Researcher: The target is a glutathione transferase from Aspidochirotida, with this sequence: MRPMHSKEQDLVLGFKCQEQAQIDVIYETLIELLTPLYPIYAEKDEEKKNEMLKKFKDENVEETLKNIETLWESNNKCGDYLVGDKISLADIFFFTYVNDILTRFLPDFNLDGHPKLKALVERVAAKPPIEKWLKERPVTER

The starting binder is: MDFDDDDLEHAKRFIRRLLRKFRKGGRPFFKYVAKSLLRYVVAFYGDDDFDDIFEDLFDLLDF

Computed backbone of the complex, before any changes:
């Protein structure tokens, strides 16, 4: 097995295809959080559910955030966005996970321990189309 | 605009894969995840070309 995406494959894929592949890796990294999250969602015993959520936050979420930061450094040396030099699907996926999905299950969740990711979330939230949706969405869908 | 036609087609392929993956489950948790992702993708890209994806979403989410 190859250790990872090789430089020869990057050159063959071209610059645009390389960024799409990097976006795909961000997505797959984030979607893997659903695996441990689903059994927690399904748990009926509230005390056990809360214990599972604490472990999920301290272990699965933290590991994922560190993996995203490692990918970010590898992709563009932690530029303004996760891939390339402009906002992409990778940033939107990350924003969705942090702003909507994780906060629904972890009300105390925050990115204080990850200041670069916190700043990224704020940059995505400030994009005009995102800002407009955040202001216009129904309160019941928050 | 921050994206071109290749970016849009890449987004559409992702959304179609997402909808197919979660449609088979039919579980409220996975519908919530799919709905959340789609709302921000559609907000950002704002492209009516997502109409076929929205019809699949309606079936999944019972709208």
């Amino acid at each position: 097995m190859r250790p990872m995406h090789s430089k020869e494959q990057d050159l063959v894929l071209g610059f645009k295809c390389q960024e799409q592949a990097q976006i795909d890796v961000i997505y797959e990294t984030l979607i893997e959080l659903l695996t441990p999250l689903y059994p927690i969602y399904a748990e009926k015993d509230e005390e056990k559910k809360n214990e599972m959520l604490k472990k999920f936050k301290d272990e699965n979420v933290e590991e994922t955030l560190k993996n995203i930061e490692t990918l970010w450094e590898s992709n563009n040396k932690c530029g303004d966005y996760l891939v390339g030099d402009k906002i992409s699907l990778a940033d939107i996926f990350f924003f969705t996970y942090v702003n909507d999905i994780l906060t629904r299950f972890l009300p105390d969740f925050n990115l204080d321990g990850h200041p670069k990711l916190k700043a990224l979330v704020e940059r995505v939230a400030a994009k005009p189309p995102i800002e407009k949706w955040l202001k216009e969405r129904p309160v019941t869908e928050r | 605009m921050d994206f071109d036609d290749d970016d849009l087609e890449h987004a559409k392929r992702f959304i179609r894969r997402l909808l197919r993956k979660f449609r088979k489950g039919g579980r409220p948790f996975f519908k919530y995840v799919a709905k959340s992702l789609l709302r921000y993708v559609v907000a950002f890209y704002g492209d009516d070309d997502f109409d076929d994806i929205f019809e699949d979403l309606f079936d999944l989410l019972d709208f």

Modeller: Every structure and outcome here is computed by prediction rather than measured.

Researcher: What happens to predicted affinity when H10T/F14W/Y40D is introduced into the binder?

Modeller: It falls. Binder Y40, on helix 2, packs against target F95, T96, I130, W133 and L134 and hydrogen-bonds to N99, D100 and R137. Aspartate keeps little of that and puts a negative charge beside target D100. On helix 1, T10 loses histidine's hydrogen bond to target D24, though W14 forms one. Losing the tyrosine is probably the main cost, but the swaps come together.

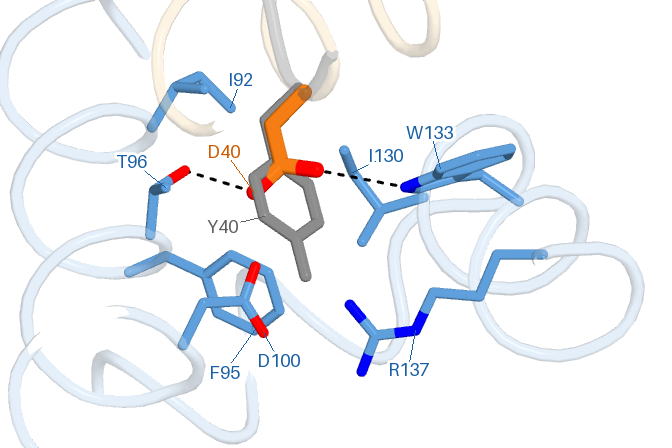
Y40D near target F95, T96, D100 and W133, with the old side chain gray, the new one orange and target residues blue. These views use one predicted model apiece and draw its polar contacts as dashes; the text goes by what most predictions agree on, which may be fewer bonds.

Researcher: Tell me whether the H10N/F29W/A43G variant is predicted to gain or lose affinity.

Modeller: It loses affinity. Binder F29, early in helix 2, lies against target L34, L37, Y38, Y41 and F105, and the larger tryptophan misses Y38 and F105. G43 gives up alanine's contact with target W133, while N10 hydrogen-bonds to target Q20 instead of D24. Packing thins at all three sites, so any could contribute.

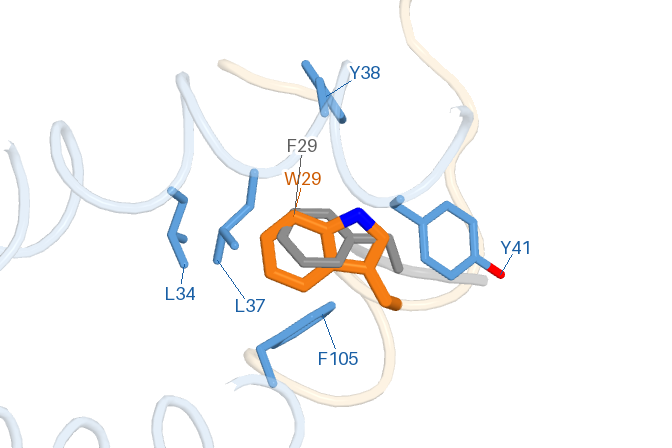
F29W with target L34, L37, Y38, Y41 and F105.

Researcher: Statement: R13Y/R39F/Y45F would impair recognition of the target. True?

Modeller: True, the prediction is for impaired recognition. Binder F39 still rests on target W133 but cannot keep arginine's salt bridge to E141. F45 lets go of target L89, and position 13 hardly meets the target in either form. The lost charge pair and packing are plausible causes.

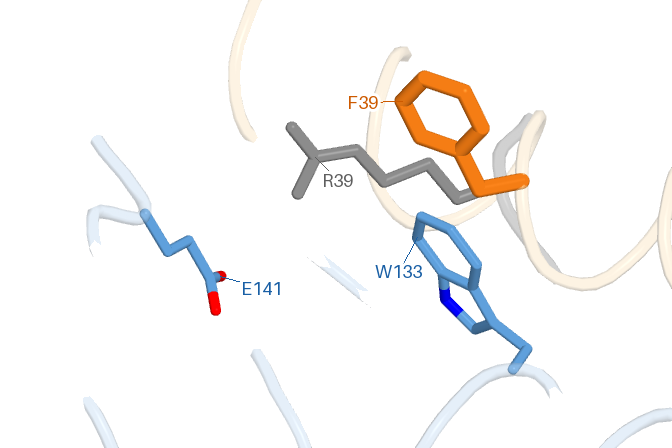
R39F beside target W133 and E141.

Researcher: How does modelled affinity respond to Y32R alone?

Modeller: It holds about steady, so the starting binder remains the reference. Both side chains pack against target R104. Arginine brings like charges together, but its long, flexible chain may preserve the packing while letting the charges ease apart.

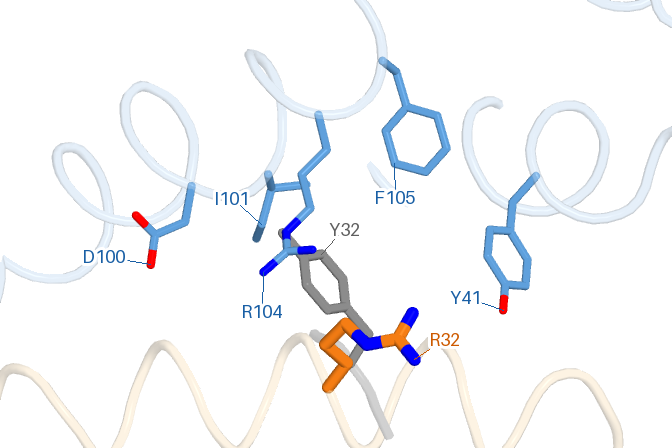
Y32R near target D100, I101 and R104.

Researcher: Does the R27F variant gain or lose predicted affinity?

Modeller: Neither; it is essentially unchanged, and the swap is not kept. Binder R27, in the loop between the helices, leans on target Y38. The phenylalanine finds no lasting contact in this model, which suggests the arginine's contact is worth little.

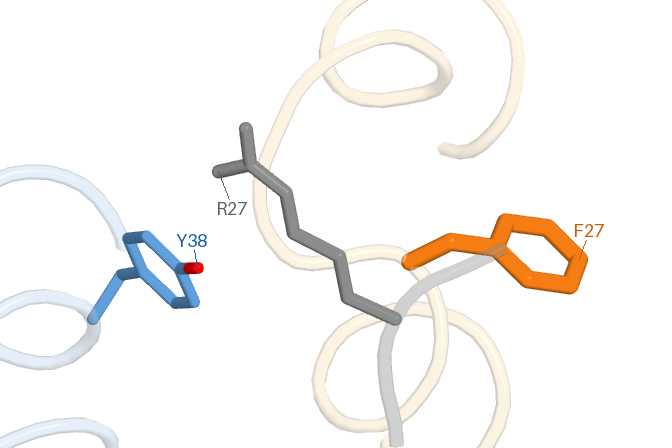
R27F next to target Y38.

Researcher: Statement: D4W/F22V/F29D would impair recognition. True?

Modeller: True, modelled recognition suffers. Aspartate at binder position 29 only grazes target L34 and L37, and a charge is poorly suited to the hydrophobic patch the phenylalanine covers. W4, near the binder's N-terminus, forfeits a salt bridge to target K16. Position 22 has no stable target contact either way.

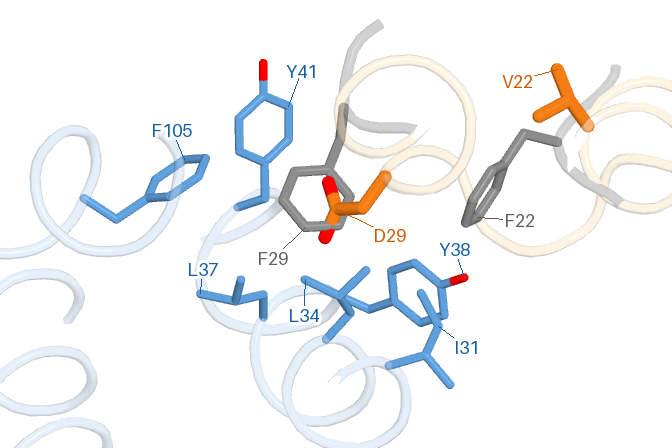
F29D and F22V with target I31, L34, L37, Y38, Y41 and F105.

Researcher: What happens to predicted affinity with F30Y/K35R/F44L?

Modeller: It rises, and this variant becomes the reference. Two helix 2 positions that lacked firm contacts now engage: binder Y30 packs on target I31 and L34, and R35 forms a salt bridge with target E141. L44 keeps phenylalanine's contacts with target I92, P129 and I130, though not I87. The new contacts may explain the gain, but no swap can be credited separately.

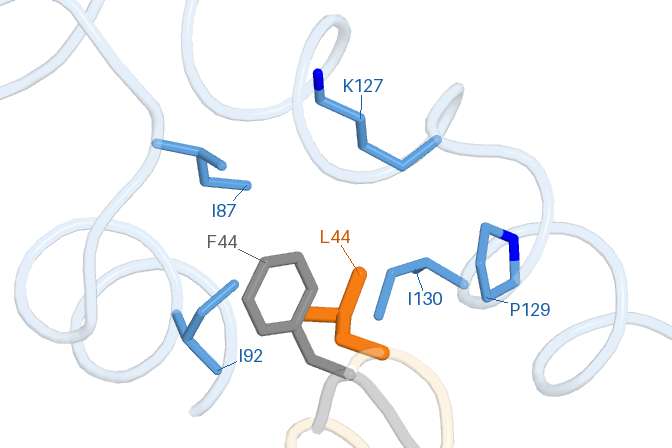
F44L among target I87, I92, P129 and I130.

Researcher: Tell me whether R27K gains or loses affinity in the model.

Modeller: Neither; it stays about level, and the reference keeps its arginine. Lysine packs on target Y38 as arginine does, so one long, positive side chain seems to serve as well as the other.

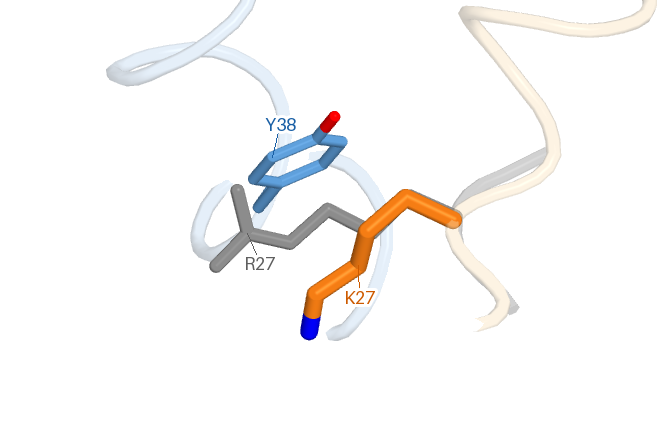
R27K alongside target Y38.

Researcher: Statement: F14Y would impair recognition. True?

Modeller: Not true; predicted recognition stays steady, and the reference stands. The ring on binder helix 1 still packs against target I23, Y27 and L89, and tyrosine adds hydrogen bonds to Q20 and D24. These may only repay the cost of taking the hydroxyl and its partners out of water.

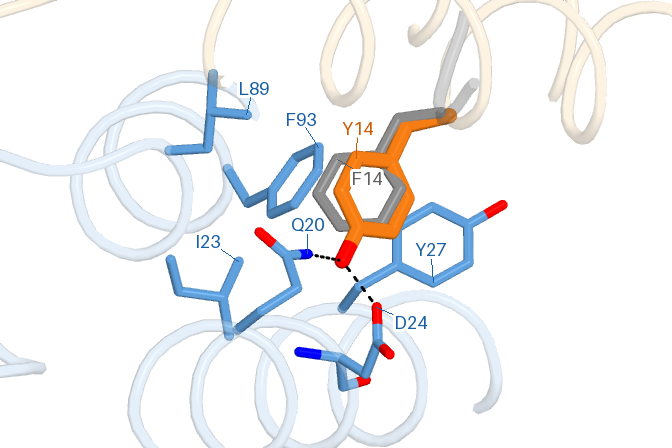
F14Y with target Q20, I23, D24, Y27 and L89.

Researcher: What happens to predicted affinity when R27F is introduced into the current reference?

Modeller: It rises, and the swap is carried forward. Where arginine touches only target Y38, binder F27 now packs against target L34, L37, Y38 and Y41, a surface well suited to an aromatic ring. Binder F29 shifts from target L37 toward I101. The same swap is neutral in the starting binder, so its benefit apparently depends on something in F30Y/K35R/F44L.

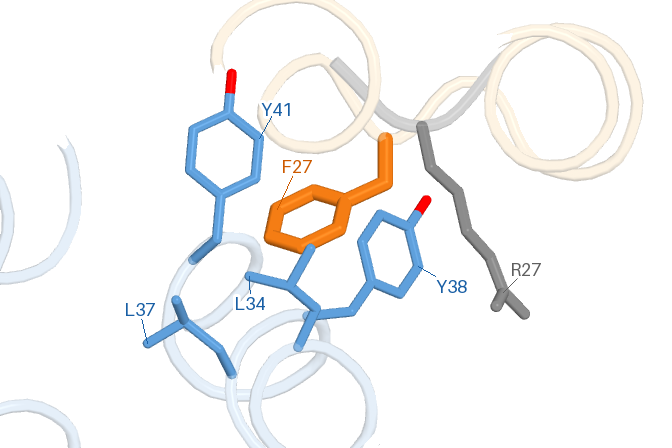
R27F with target L34, L37, Y38 and Y41.

Researcher: Is the F29W/S36Y/A43W variant expected to gain or lose affinity?

Modeller: It loses a great deal. Binder W29 keeps target R104 and F105 but drops Y41 and I101, and nearby binder F27 comes off target L34 and L37. Y36 trades serine's hydrogen bond to target D100 for bonds to E141. W43 reaches only target P129, as alanine does. Three larger side chains on helix 2 may keep it from seating properly.

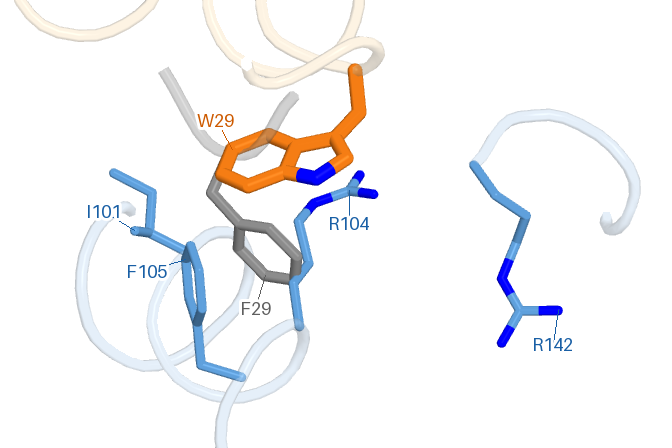
F29W near target I101, R104 and F105, with the old binder laid onto the new pose.

Researcher: Statement: D2V/F3L/L18M would impair recognition. True?

Modeller: True, according to the prediction. In the binder's N-terminal loop, D2 forms a salt bridge with target K127, and F3 packs against target I87, S88, L89 and I92. Neither replacement holds on. M18, on helix 1, extends from target I31 to Y27 and F93, but that apparently cannot make up for the detached loop.

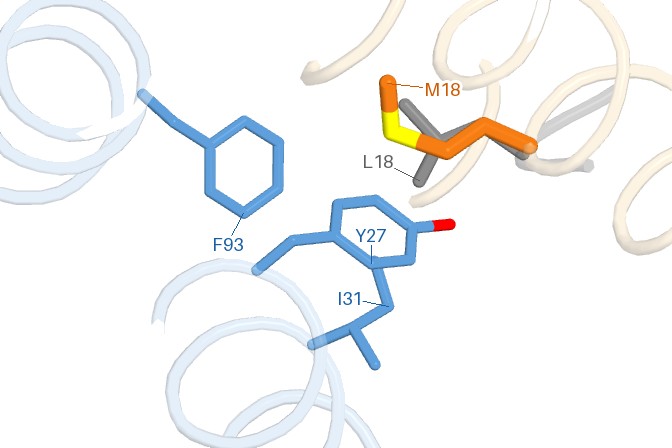
L18M with target Y27, I31 and F93.

Researcher: What does D6E/G25M/S36N do to modelled affinity?

Modeller: It lowers it. Binder E6 keeps aspartate's charge yet loses the salt bridge to target K16, and N36 touches target D100 without serine's hydrogen bond. M25, at the end of helix 1, adds packing on target L34 and Y38, but binder F27 leaves L34, so the two may compete for it.

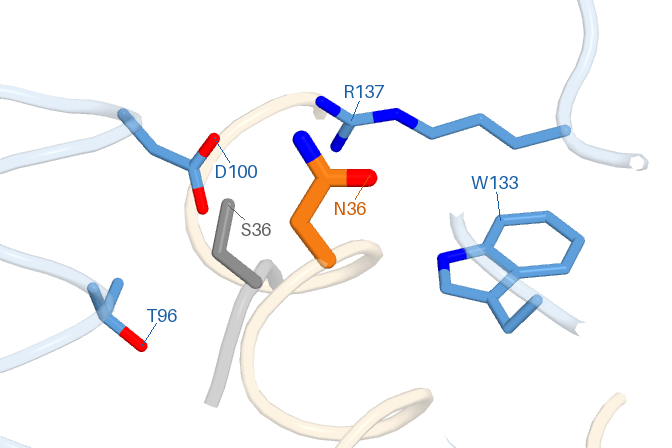
S36N near target T96, D100, W133 and R137.

Researcher: Tell me whether F29Y/Y40E/A43V gains or loses predicted affinity.

Modeller: It loses affinity. Binder Y29 adds target L34 and L37, and V43 adds target I130 and W133. But E40 retains only target I92 and T96 from the tyrosine's broad pocket and sets a negative charge beside D100. That resembles Y40D, making position 40 the likeliest cause.

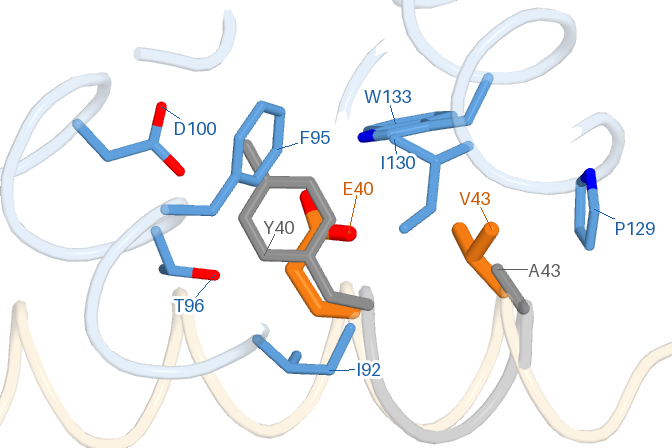
Y40E and A43V with target I92, T96, D100, P129, I130 and W133.

Researcher: Statement: Y32R/L37F/V41I would impair recognition. True?

Modeller: Not true; recognition is predicted to improve, and this becomes the reference. Binder F37 keeps leucine's contacts with target I92 and F93 and adds L89. I41 packs against that same L89, which valine only brushes. R32 adds target I101 while staying near the like-charged R104. Since Y32R alone is neutral in the starting binder, fuller hydrophobic packing is the likelier explanation, though the background differs.

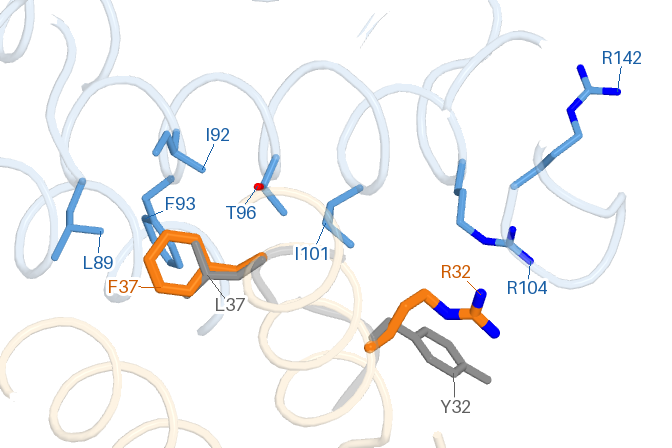
L37F and Y32R with target L89, I92, F93, I101 and R104.

Researcher: What happens to predicted affinity with A11F/S36N/I41M?

Modeller: It falls, and the swapped residues' contacts don't show why. Binder F11 and M41 both stay on target L89, M41 adds I92, and N36 keeps the hydrogen bond to target D100. Elsewhere, binder F3 leaves target L89, and F29 leaves target Y41 and I101, so the added bulk may displace neighbours.

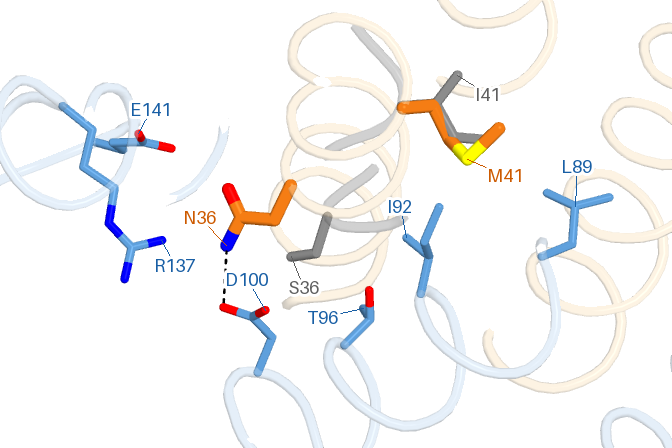
S36N and I41M with target L89, I92, T96 and D100.

Researcher: Does M1R/F37H/L44R gain or lose affinity in the model?

Modeller: It loses affinity. Binder R1 drops methionine's contact with target I87. H37 gains a hydrogen bond to target Y27 but leaves L89. R44 keeps leucine's packing while bringing a positive charge close to target K127. All three put polar groups where hydrophobic ones meet the target, which is probably unfavorable.

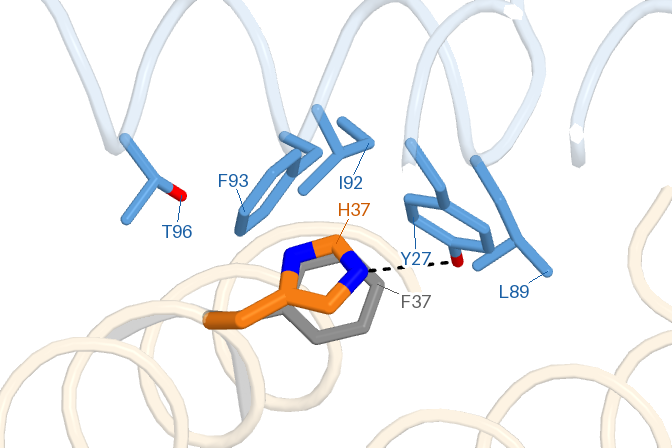
F37H with target Y27, L89, I92 and F93.

Researcher: Statement: S36D/Y40R/A43L would impair recognition. True?

Modeller: True, and the predicted loss is large. Binder R40 forms a salt bridge with target D100 but gives up tyrosine's contacts with I130, L134 and N99. D36 pairs with target R137, yet replaces serine's hydrogen bond to D100 with a like charge. L43 adds target W133. New salt bridges seem a poor exchange for the filled pocket.

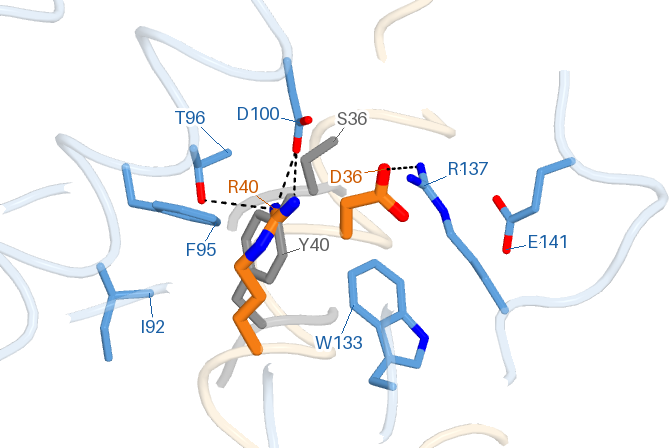
Y40R and S36D with target F95, T96, D100, W133 and R137.

Researcher: What happens to predicted affinity when M1I/A11N/A43L is introduced?

Modeller: It falls sharply, and the binder shifts on the target. Binder I1 loses target I87, and polar N11 loses alanine's contact with target L89. L43 extends from target P129 to I130 and W133, while binder H10 loses its hydrogen bond to target D24. Asparagine may be unwelcome against a leucine, or the larger residue at 43 may push the binder aside.

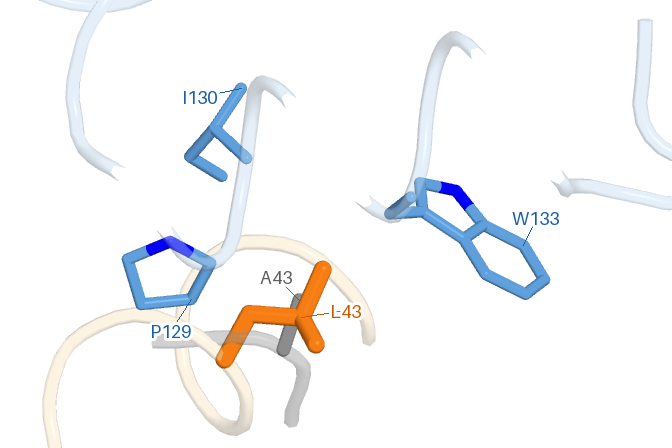
A43L beside target P129, I130 and W133.

Researcher: Which design comes out best overall?

Modeller: The one carrying R27F/F30Y/Y32R/K35R/L37F/V41I/F44L, which is predicted to bind far better than the starting binder, with a confidently modelled interface. Its sequence is: MDFDDDDLEHAKRFIRRLLRKFRKGGFPFYKRVARSFLRYIVALYGDDDFDDIFEDLFDLLDF

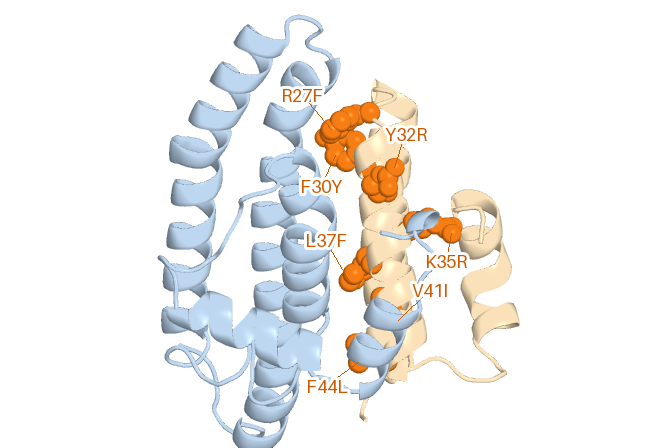
The final complex, with the target pale blue, the binder pale orange and side chains that differ from the start as orange spheres.

Researcher: What does this target want from a binder?

Modeller: The predictions favor broad hydrophobic packing, mostly from helix 2 and the loop before it, with a few well-placed polar contacts. Binder Y40 appears central, filling the pocket around target F95, I130 and W133 while hydrogen-bonding to D100. Phenylalanines at binder positions 27 and 29 cover the patch around target L37, Y38, Y41 and F105, though F27 helps only in the right background. Binder F37, I41 and L44 supply hydrophobic bulk around target L89 and I92, supported by F3 and A11.

Among polar contacts, the best design has binder H10 bonded to target D24, S36 to D100 and R35 to E141. Binder position 14 accepts phenylalanine or tyrosine, and position 32 tyrosine or arginine.

The predictions discourage charges at binder positions 29, 40 and 44, polar residues against target L89, and replacing the small S36 or A43. Those warnings come from combined swaps, so the blame at any one position remains an inference. Extra hydrogen bonds or salt bridges do not guarantee a predicted gain, especially when they cost packing.